# Editing a minibinder against a Bet v I/Major latex protein domain

The target was a Bet v I/Major latex protein domain-containing protein from Lamiales, and the sequence used may be one domain of it. The site ran along a long target helix, where small and hydrophobic residues lay among charged ones, and extended onto nearby loops.

Target sequence: MGITKLSQEIKVQISPKRFFKAMVTESETNLPKVIPKAIKSVEILHGDGGSGTIRKTTFADGSAATYKIHALETENYECKFSMIEGSTLGDKLESIHFDQKIVDTKDGGCIVKLETEYHTKGDIQLSDDEIKVAKEQNIGYYSLAEETLLANPSICA

Starting 68-residue minibinder: GRRFSPRQRALIRQFANFFGLDFEEFLRAVRRAMDDDDDDDDDDDDSRRLYSKVVPLMVRVLREMPER

This is the structural model for those sequences.
């Protein structure tokens, strides 16, 4: 069993309440608006958006990923979730687990504190370069959302 | 143009898959960004502006790879 753990802090110039609303609590409505070039749709397959929810994201190229929500702590801006299916997993990954906490920086912005676990199949290990790609992927995801929200103040206002 | 090794191509594919991007289009965008003598990207549209945000991130990874 292979588990690679990453810890990242990503600065975002969007308030914590607004960013959490966009990315988490109303994501099935908002993610296609917030990252429109990459996300075509988000569907709730099971659940109400909280713990136990199964969510499917369909990307612009028609591929998809399936996520499971394990915990949602709205008052703390924290969500624990996993990608359990999707092309992102490739041949090496069984799943990716996220602990995402959004922290107020008190200047109108927030920091995303992201703890990520990459669970590999069997004895497979990720290379350092693959880990670097994974870190940049996470940065890109939040950066794309930030760009849209800055340009469109009414989204998730 | 610039050729990427099989390992570089695999990493570019890994990155593109995360965002649901067409691999060949993304590969070409990364190739242009690695070539410093480009004049600009005049042929972009709304779908191409996603590349302007994420292509530099992929370029950073590629530039930090050991070439041994």
């Amino acid at each position: 069993m292979g588990i690679t753990k990453l810890s990242q802090e990503i600065k975002v110039q969007i308030s914590p309440k607004r960013f959490f609303k966009a990315m988490v609590t109303e994501s099935e409505t908002n993610l296609p608006k917030v990252i429109p070039k990459a996300i075509k749709s988000v569907e709730i397959l099971h659940g109400d958006g909280g713990s136990g929810t199964i969510r499917k994201t369909t990307f612009a190229d028609g591929s998809a990923a399936t996520y499971k929500i394990h915990a949602l702590e709205t008052e703390n801006y924290e969500c624990k979730f996993s990608m359990i299916e999707g092309s992102t997993l490739g041949d090496k990954l069984e799943s990716i687990h996220f602990d995402q906490k959004i922290v107020d920086t008190k200047d109108g912005g927030c920091i995303v504190k992201l703890e990520t676990e990459y669970h590999t199949k069997g004895d497979i290990q990720l290379s350092d370069d693959e880990i670097k790609v994974a870190k940049e992927q996470n940065i890109g995801y939040y950066s794309l959302a930030e760009e849209t929200l800055l340009a469109n103040p009414s989204i998730c206002a | 143009g610039r050729r990427f090794s099989p390992r570089q191509r695999a990493l570019i594919r890994q990155f593109a898959n995360f965002f649901g991007l067409d691999f060949e289009e993304f590969l070409r965008a990364v190739r242009r960004a690695m070539d410093d003598d480009d004049d600009d990207d005049d042929d972009d549209d709304d779908s191409r502006r996603l590349y302007s945000k994420v292509v530099p991130l992929m370029v950073r990874v590629l530039r930090e790879m050991p070439e041994r």

The binder engaged through helices 1 and 3, which together covered the target helix from Asp129 to Glu147. All structures and effects on binding were computed predictions, not measurements. Each design was built on, and compared with, the best one so far, here called the template.

## F19S/G20K

With F19S/G20K, the modelled interface deteriorated sharply. Binder Phe19, in helix 1, had covered target Gln137, Gly140 and Leu144, while the following loop glycine grazed target Phe59 and Asp61. The variant could not be placed reliably. Serine probably left that patch uncovered, and lysine may have crowded the loop.

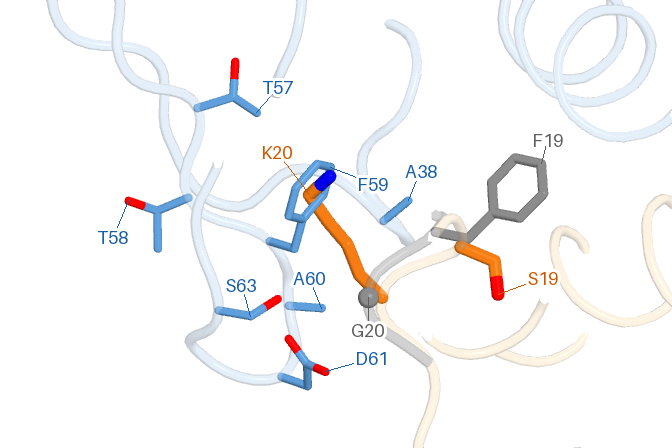
F19S/G20K overlaid on the template's pose, with old side chains gray, new ones orange and target residues, including Phe59 and Asp61, blue. The close-ups each come from a single predicted structure, whose polar contacts are dashed; some don't hold up in repeat predictions, and the text doesn't count them.

## R60F/V61D

The modelled interface deteriorated after R60F/V61D in helix 3. Binder Arg60 had formed a salt bridge with target Glu136, whereas phenylalanine found no lasting partner. Binder Val61 had rested against target Lys132, Val133 and Glu136; aspartate kept Lys132 but brought its negative charge near Glu136. Attraction had plausibly become repulsion, and the pose shifted.

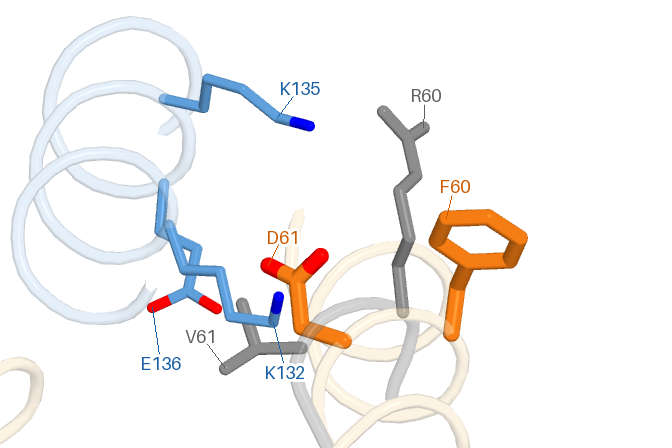
R60F/V61D near target Lys132, Lys135 and Glu136, with the template overlaid on the new pose.

## F18Y/L57M

F18Y/L57M made the modelled interface deteriorate. In binder helix 1, Tyr18 met target Thr88, Gln137 and Tyr141, just as phenylalanine had. In helix 3, Met57 kept target Ile139 but exchanged Glu136 for Gly140. Burying a hydroxyl or immobilizing a flexible methionine can be costly, but the contacts offered no clear explanation.

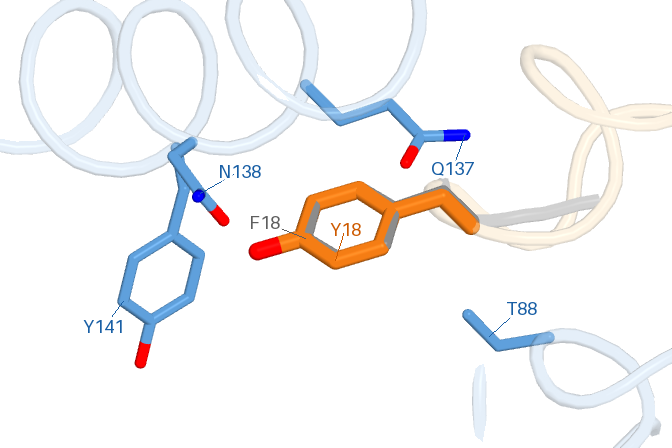
F18Y beside target Thr88, Gln137, Asn138 and Tyr141.

## L11K/E64D

In the L11K/E64D design, the modelled interface deteriorated. Binder Leu11, in helix 1, had lain across target Asp129, Glu130 and Val133. Lysine retained only Val133, and nearby binder Gln14 let go of Glu130. In helix 3, Asp64 turned a glancing contact with target Lys132 into a salt bridge, which apparently did not offset the lost packing.

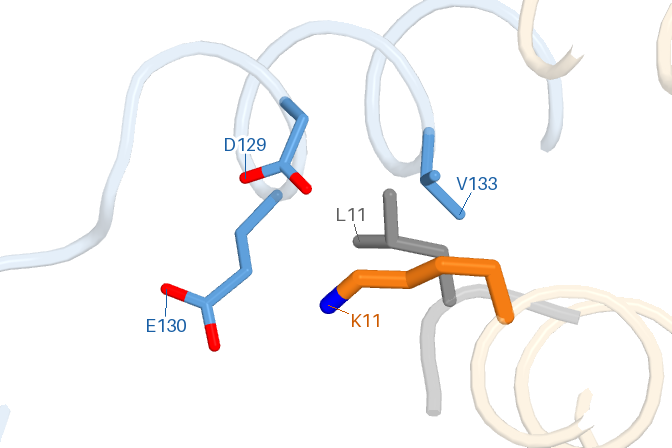
L11K with target Asp129, Glu130 and Val133.

## G20N/V54Y

G20N/V54Y brought a large deterioration of the modelled interface, and no dependable pose emerged. Binder Val54, in helix 3, had sat against target Leu144, where tyrosine may have been too bulky. Alternatively, the binder loop passing target Phe59 and Asp61 may have needed glycine's small size and backbone freedom.

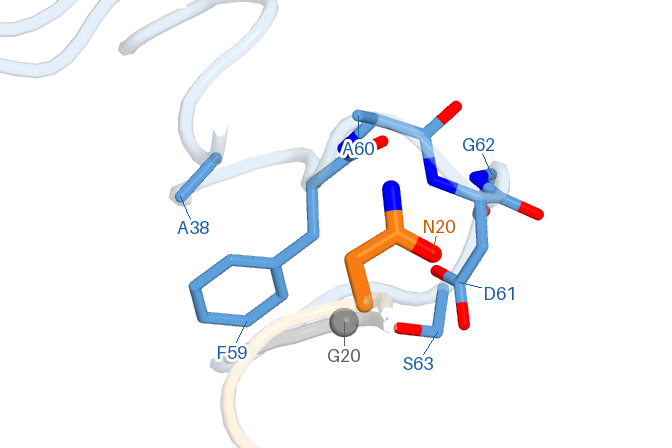
G20N overlaid on the template's pose, near target Ala38, Phe59 and Asp61.

## L11F/Q14D

L11F/Q14D left the modelled interface essentially unchanged, and the template stayed. Binder Phe11 kept leucine's contacts with target Asp129, Glu130 and Val133, suggesting room for a larger hydrophobic group. Binder Gln14 had hydrogen-bonded to the target's Glu130 backbone and contacted Val133 and Gln137; aspartate only brushed Gln137. Either those interactions mattered little or phenylalanine compensated.

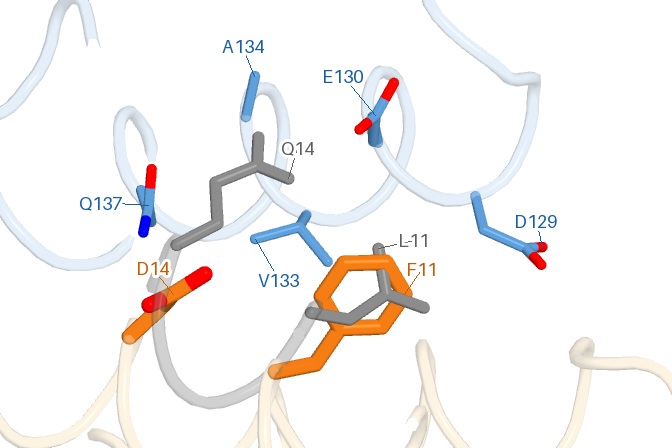
L11F/Q14D facing target Asp129, Glu130, Val133 and Gln137.

## D46Y/L57R

The modelled interface held level with D46Y/L57R, so neither helix 3 edit was kept. Binder Tyr46 stayed against target Lys37 and reached Pro36, but lacked the earlier backbone hydrogen bond to Lys37. Binder Arg57 preserved leucine's packing against target Glu136 and Ile139, presumably through its aliphatic stem, and added a salt bridge to Glu136.

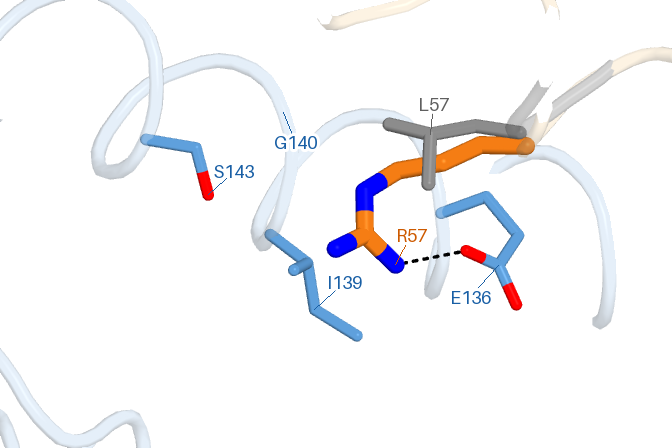
L57R beside target Glu136, Ile139, Gly140 and Ser143.

## S47L/E64S

With S47L/E64S, the modelled interface improved, and this design became the template. Both helix 3 positions had scarcely reached the target. Now binder Leu47 leaned on target Lys37, binder Ser64 hydrogen-bonded to target Lys132, and binder Asp46 picked up target Pro36. Lysine offers both a hydrocarbon stem and a hydrogen-bonding tip, so either edit could have helped.

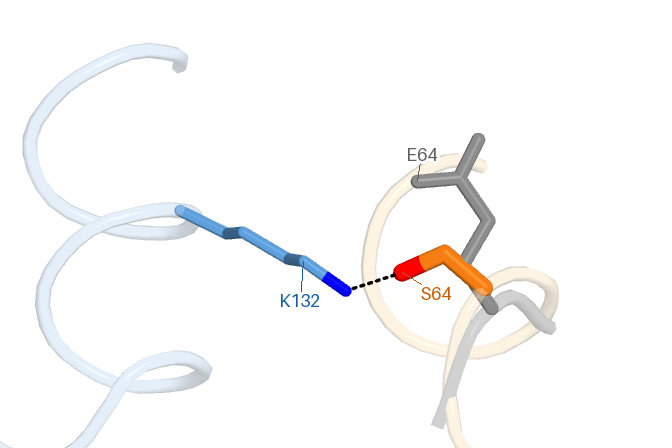
E64S next to target Lys132.

## Q14K/R49K

After Q14K/R49K, the modelled interface deteriorated severely. Binder Lys14 retained the backbone hydrogen bond with target Gln137 but lost Glu130 and Val133. In helix 3, Arg49 had only skimmed target Leu144 and Glu147, and lysine skimmed just the latter. The Q14D design had tolerated similar losses, so these contacts alone did not explain the drop.

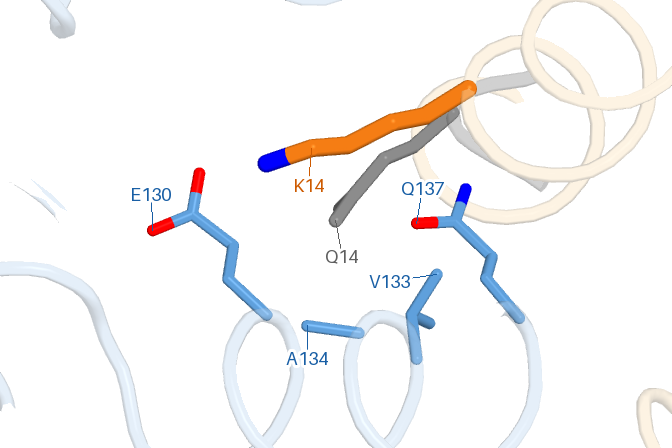
Q14K with target Glu130, Val133, Ala134 and Gln137.

## R7E/L50E

R7E/L50E caused the modelled interface to deteriorate. Binder Arg7, in helix 1, had no stable partner in this template, but glutamate placed a like charge near target Asp129. Binder Leu50, in helix 3, had spanned target Lys37 and Leu144; glutamate made only a backbone hydrogen bond with Lys37. Repulsion and lost hydrophobic cover were both plausible causes.

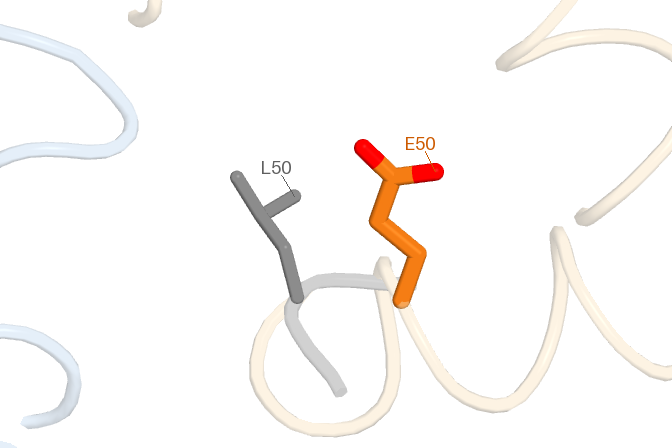
L50E with the template overlaid on the new pose and no target residue near enough to draw.

## F15L/L50P

The modelled interface deteriorated greatly with F15L/L50P, leaving the binder's position uncertain. Binder Phe15, in helix 1, had lain over target Val133, Glu136 and Gln137, a surface leucine might fill less well. Proline removed the leucine that had spanned target Lys37 and Leu144 and, lacking an amide hydrogen, may have distorted helix 3.

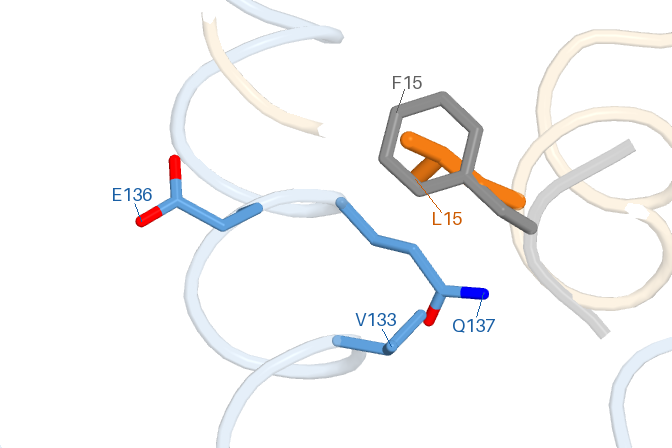
F15L with target Val133, Glu136 and Gln137.

## F18L/D46G

For F18L/D46G, the modelled interface deteriorated steeply, with no trustworthy pose to inspect. Binder Phe18 had contacted target Thr88, Gln137 and Tyr141, and binder Asp46 had met target Pro36 and Lys37. Leucine may have lacked the ring's reach, while glycine may have loosened helix 3.

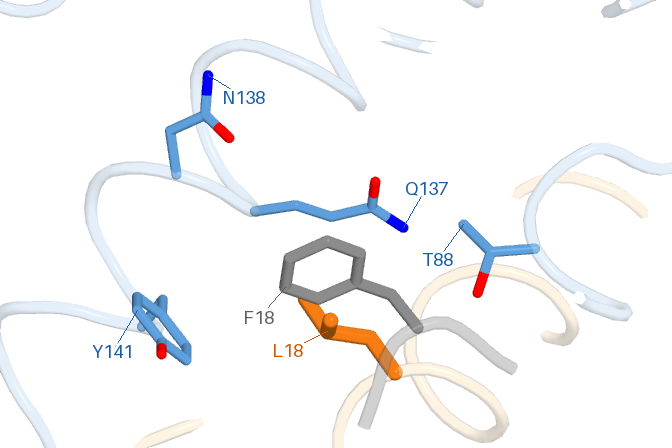
F18L among target Thr88, Gln137, Asn138 and Tyr141.

## S52R/V54L

S52R/V54L improved the modelled interface, and both helix 3 edits entered the template. Binder Leu54 kept valine's contact with target Leu144 and extended to Gly140, although binder Phe18 lost target Tyr141. Glycine leaves a hollow on a helix, which leucine may have fitted better than short valine or bulky tyrosine. Binder residue 52 made no persistent contact before or after, but an indirect contribution remained possible.

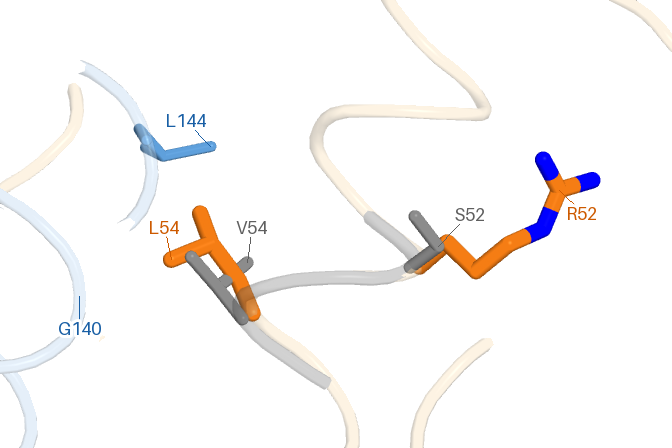
S52R/V54L with target Gly140 and Leu144.

## R7E/L11Q

With R7E/L11Q, the modelled interface deteriorated markedly. In this template, binder Arg7 hydrogen-bonded to target Ser127 and formed a salt bridge with Asp129; glutamate did neither. Binder Gln11 kept leucine's neighbours but set a polar amide by target Val133. Both edits may have hurt, consistent with the earlier designs carrying R7E or L11K.

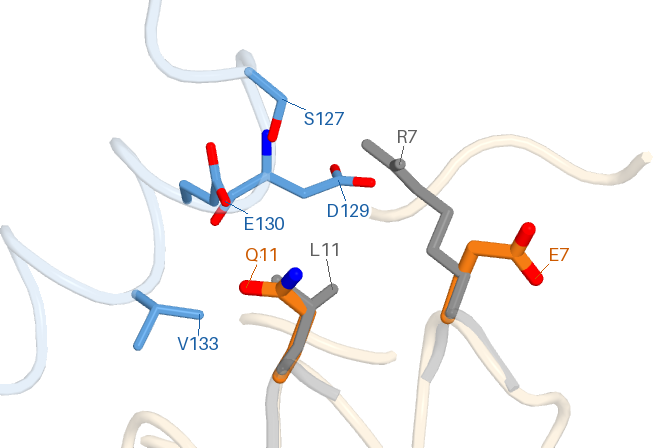
R7E/L11Q near target Ser127, Asp129, Glu130 and Val133.

## D46L/V61G

D46L/V61G led to a major deterioration of the modelled interface. Binder Leu46 still met target Pro36 and Lys37, but Gly61 gave up valine's packing against target Lys132, Val133 and Glu136, barely reaching the last. Binder Gln14 also lost target Glu130 and Val133. A gap at position 61 seemed the likelier cause.

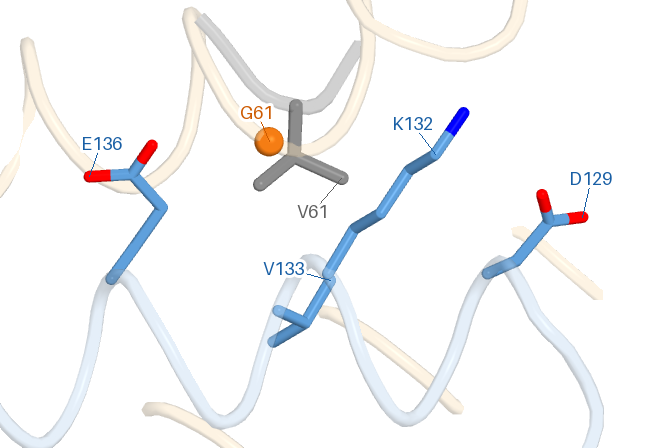
V61G opposite target Asp129, Lys132, Val133 and Glu136.

## Q14E/K53I

The modelled interface was about the same after Q14E/K53I, and the template stood. Binder Glu14 traded glutamine's hydrogen bond to target Glu130 for a close approach of like charges. In helix 3, Ile53 kept lysine's contacts with target Leu144 and Glu147 and added Ser143. The effects may have cancelled, or both been small.

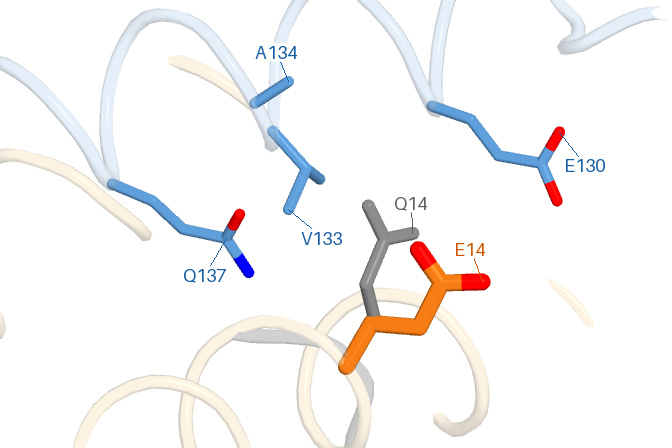
Q14E beside target Glu130, Val133, Ala134 and Gln137.

## D46E/K53V

D46E/K53V made no appreciable difference to the modelled interface and was not carried forward. Binder Glu46 met target Pro36 and Lys37 as aspartate had, though binder Leu47 lost Lys37. Binder Val53 held target Leu144 while swapping Glu147 for Ser143. Both positions appeared fairly tolerant.

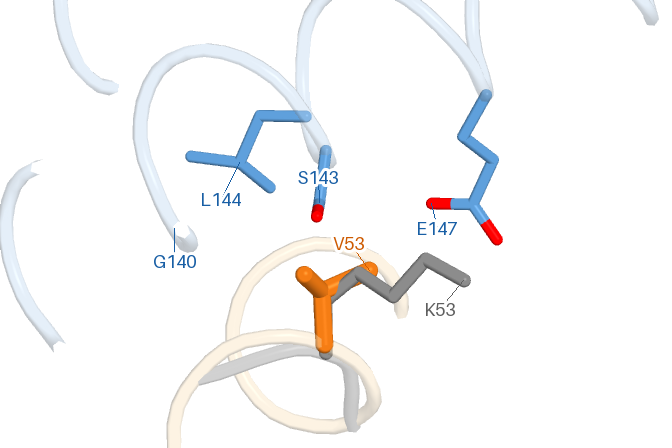
K53V with target Gly140, Ser143, Leu144 and Glu147.

## The final design and what the target wants

The best design combined S47L/E64S with S52R/V54L. Its modelled interface was greatly improved over the start and was predicted with confidence.

Final sequence: GRRFSPRQRALIRQFANFFGLDFEEFLRAVRRAMDDDDDDDDDDDDLRRLYRKLVPLMVRVLRSMPER

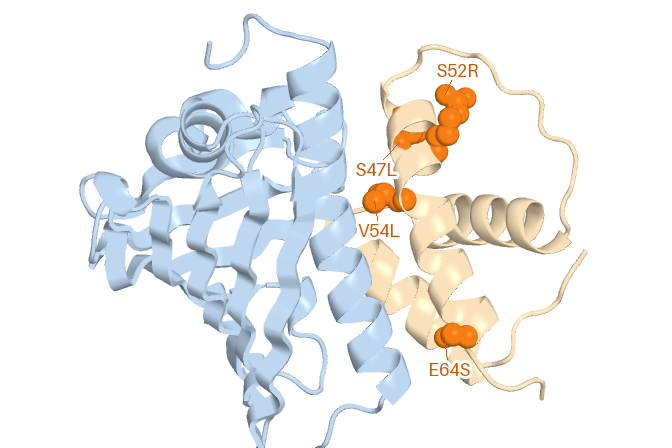
The final complex, with the target pale blue, the binder pale orange and side chains that differ from the start as orange spheres.

Because edits came in pairs, preferences at single positions remained inferences. The predictions favored continuous hydrophobic cover over target Val133, Gln137, Gly140 and Leu144. On binder helix 1, that meant leucine or phenylalanine at 11 and phenylalanines at 15, 18 and 19. On helix 3, it meant aliphatic side chains: Leu50, Leu54 and Val61.

Around this core, the predictions favored binder Arg7 and Arg60 opposite target Asp129 and Glu136, and binder Leu47 and Ser64 at target Lys37 and Lys132. There was some latitude at binder positions 14 (aspartate or glutamate), 46 (tyrosine or glutamate), 53 (isoleucine or valine) and 57 (arginine).

They disfavored designs that put acids at binder positions 7, 50 or 61, made 11 polar, shrank the core side chains or replaced Gly20. The same held for designs with lysine at 14, tyrosine at 18 or 54, or glycine or proline within helix 3.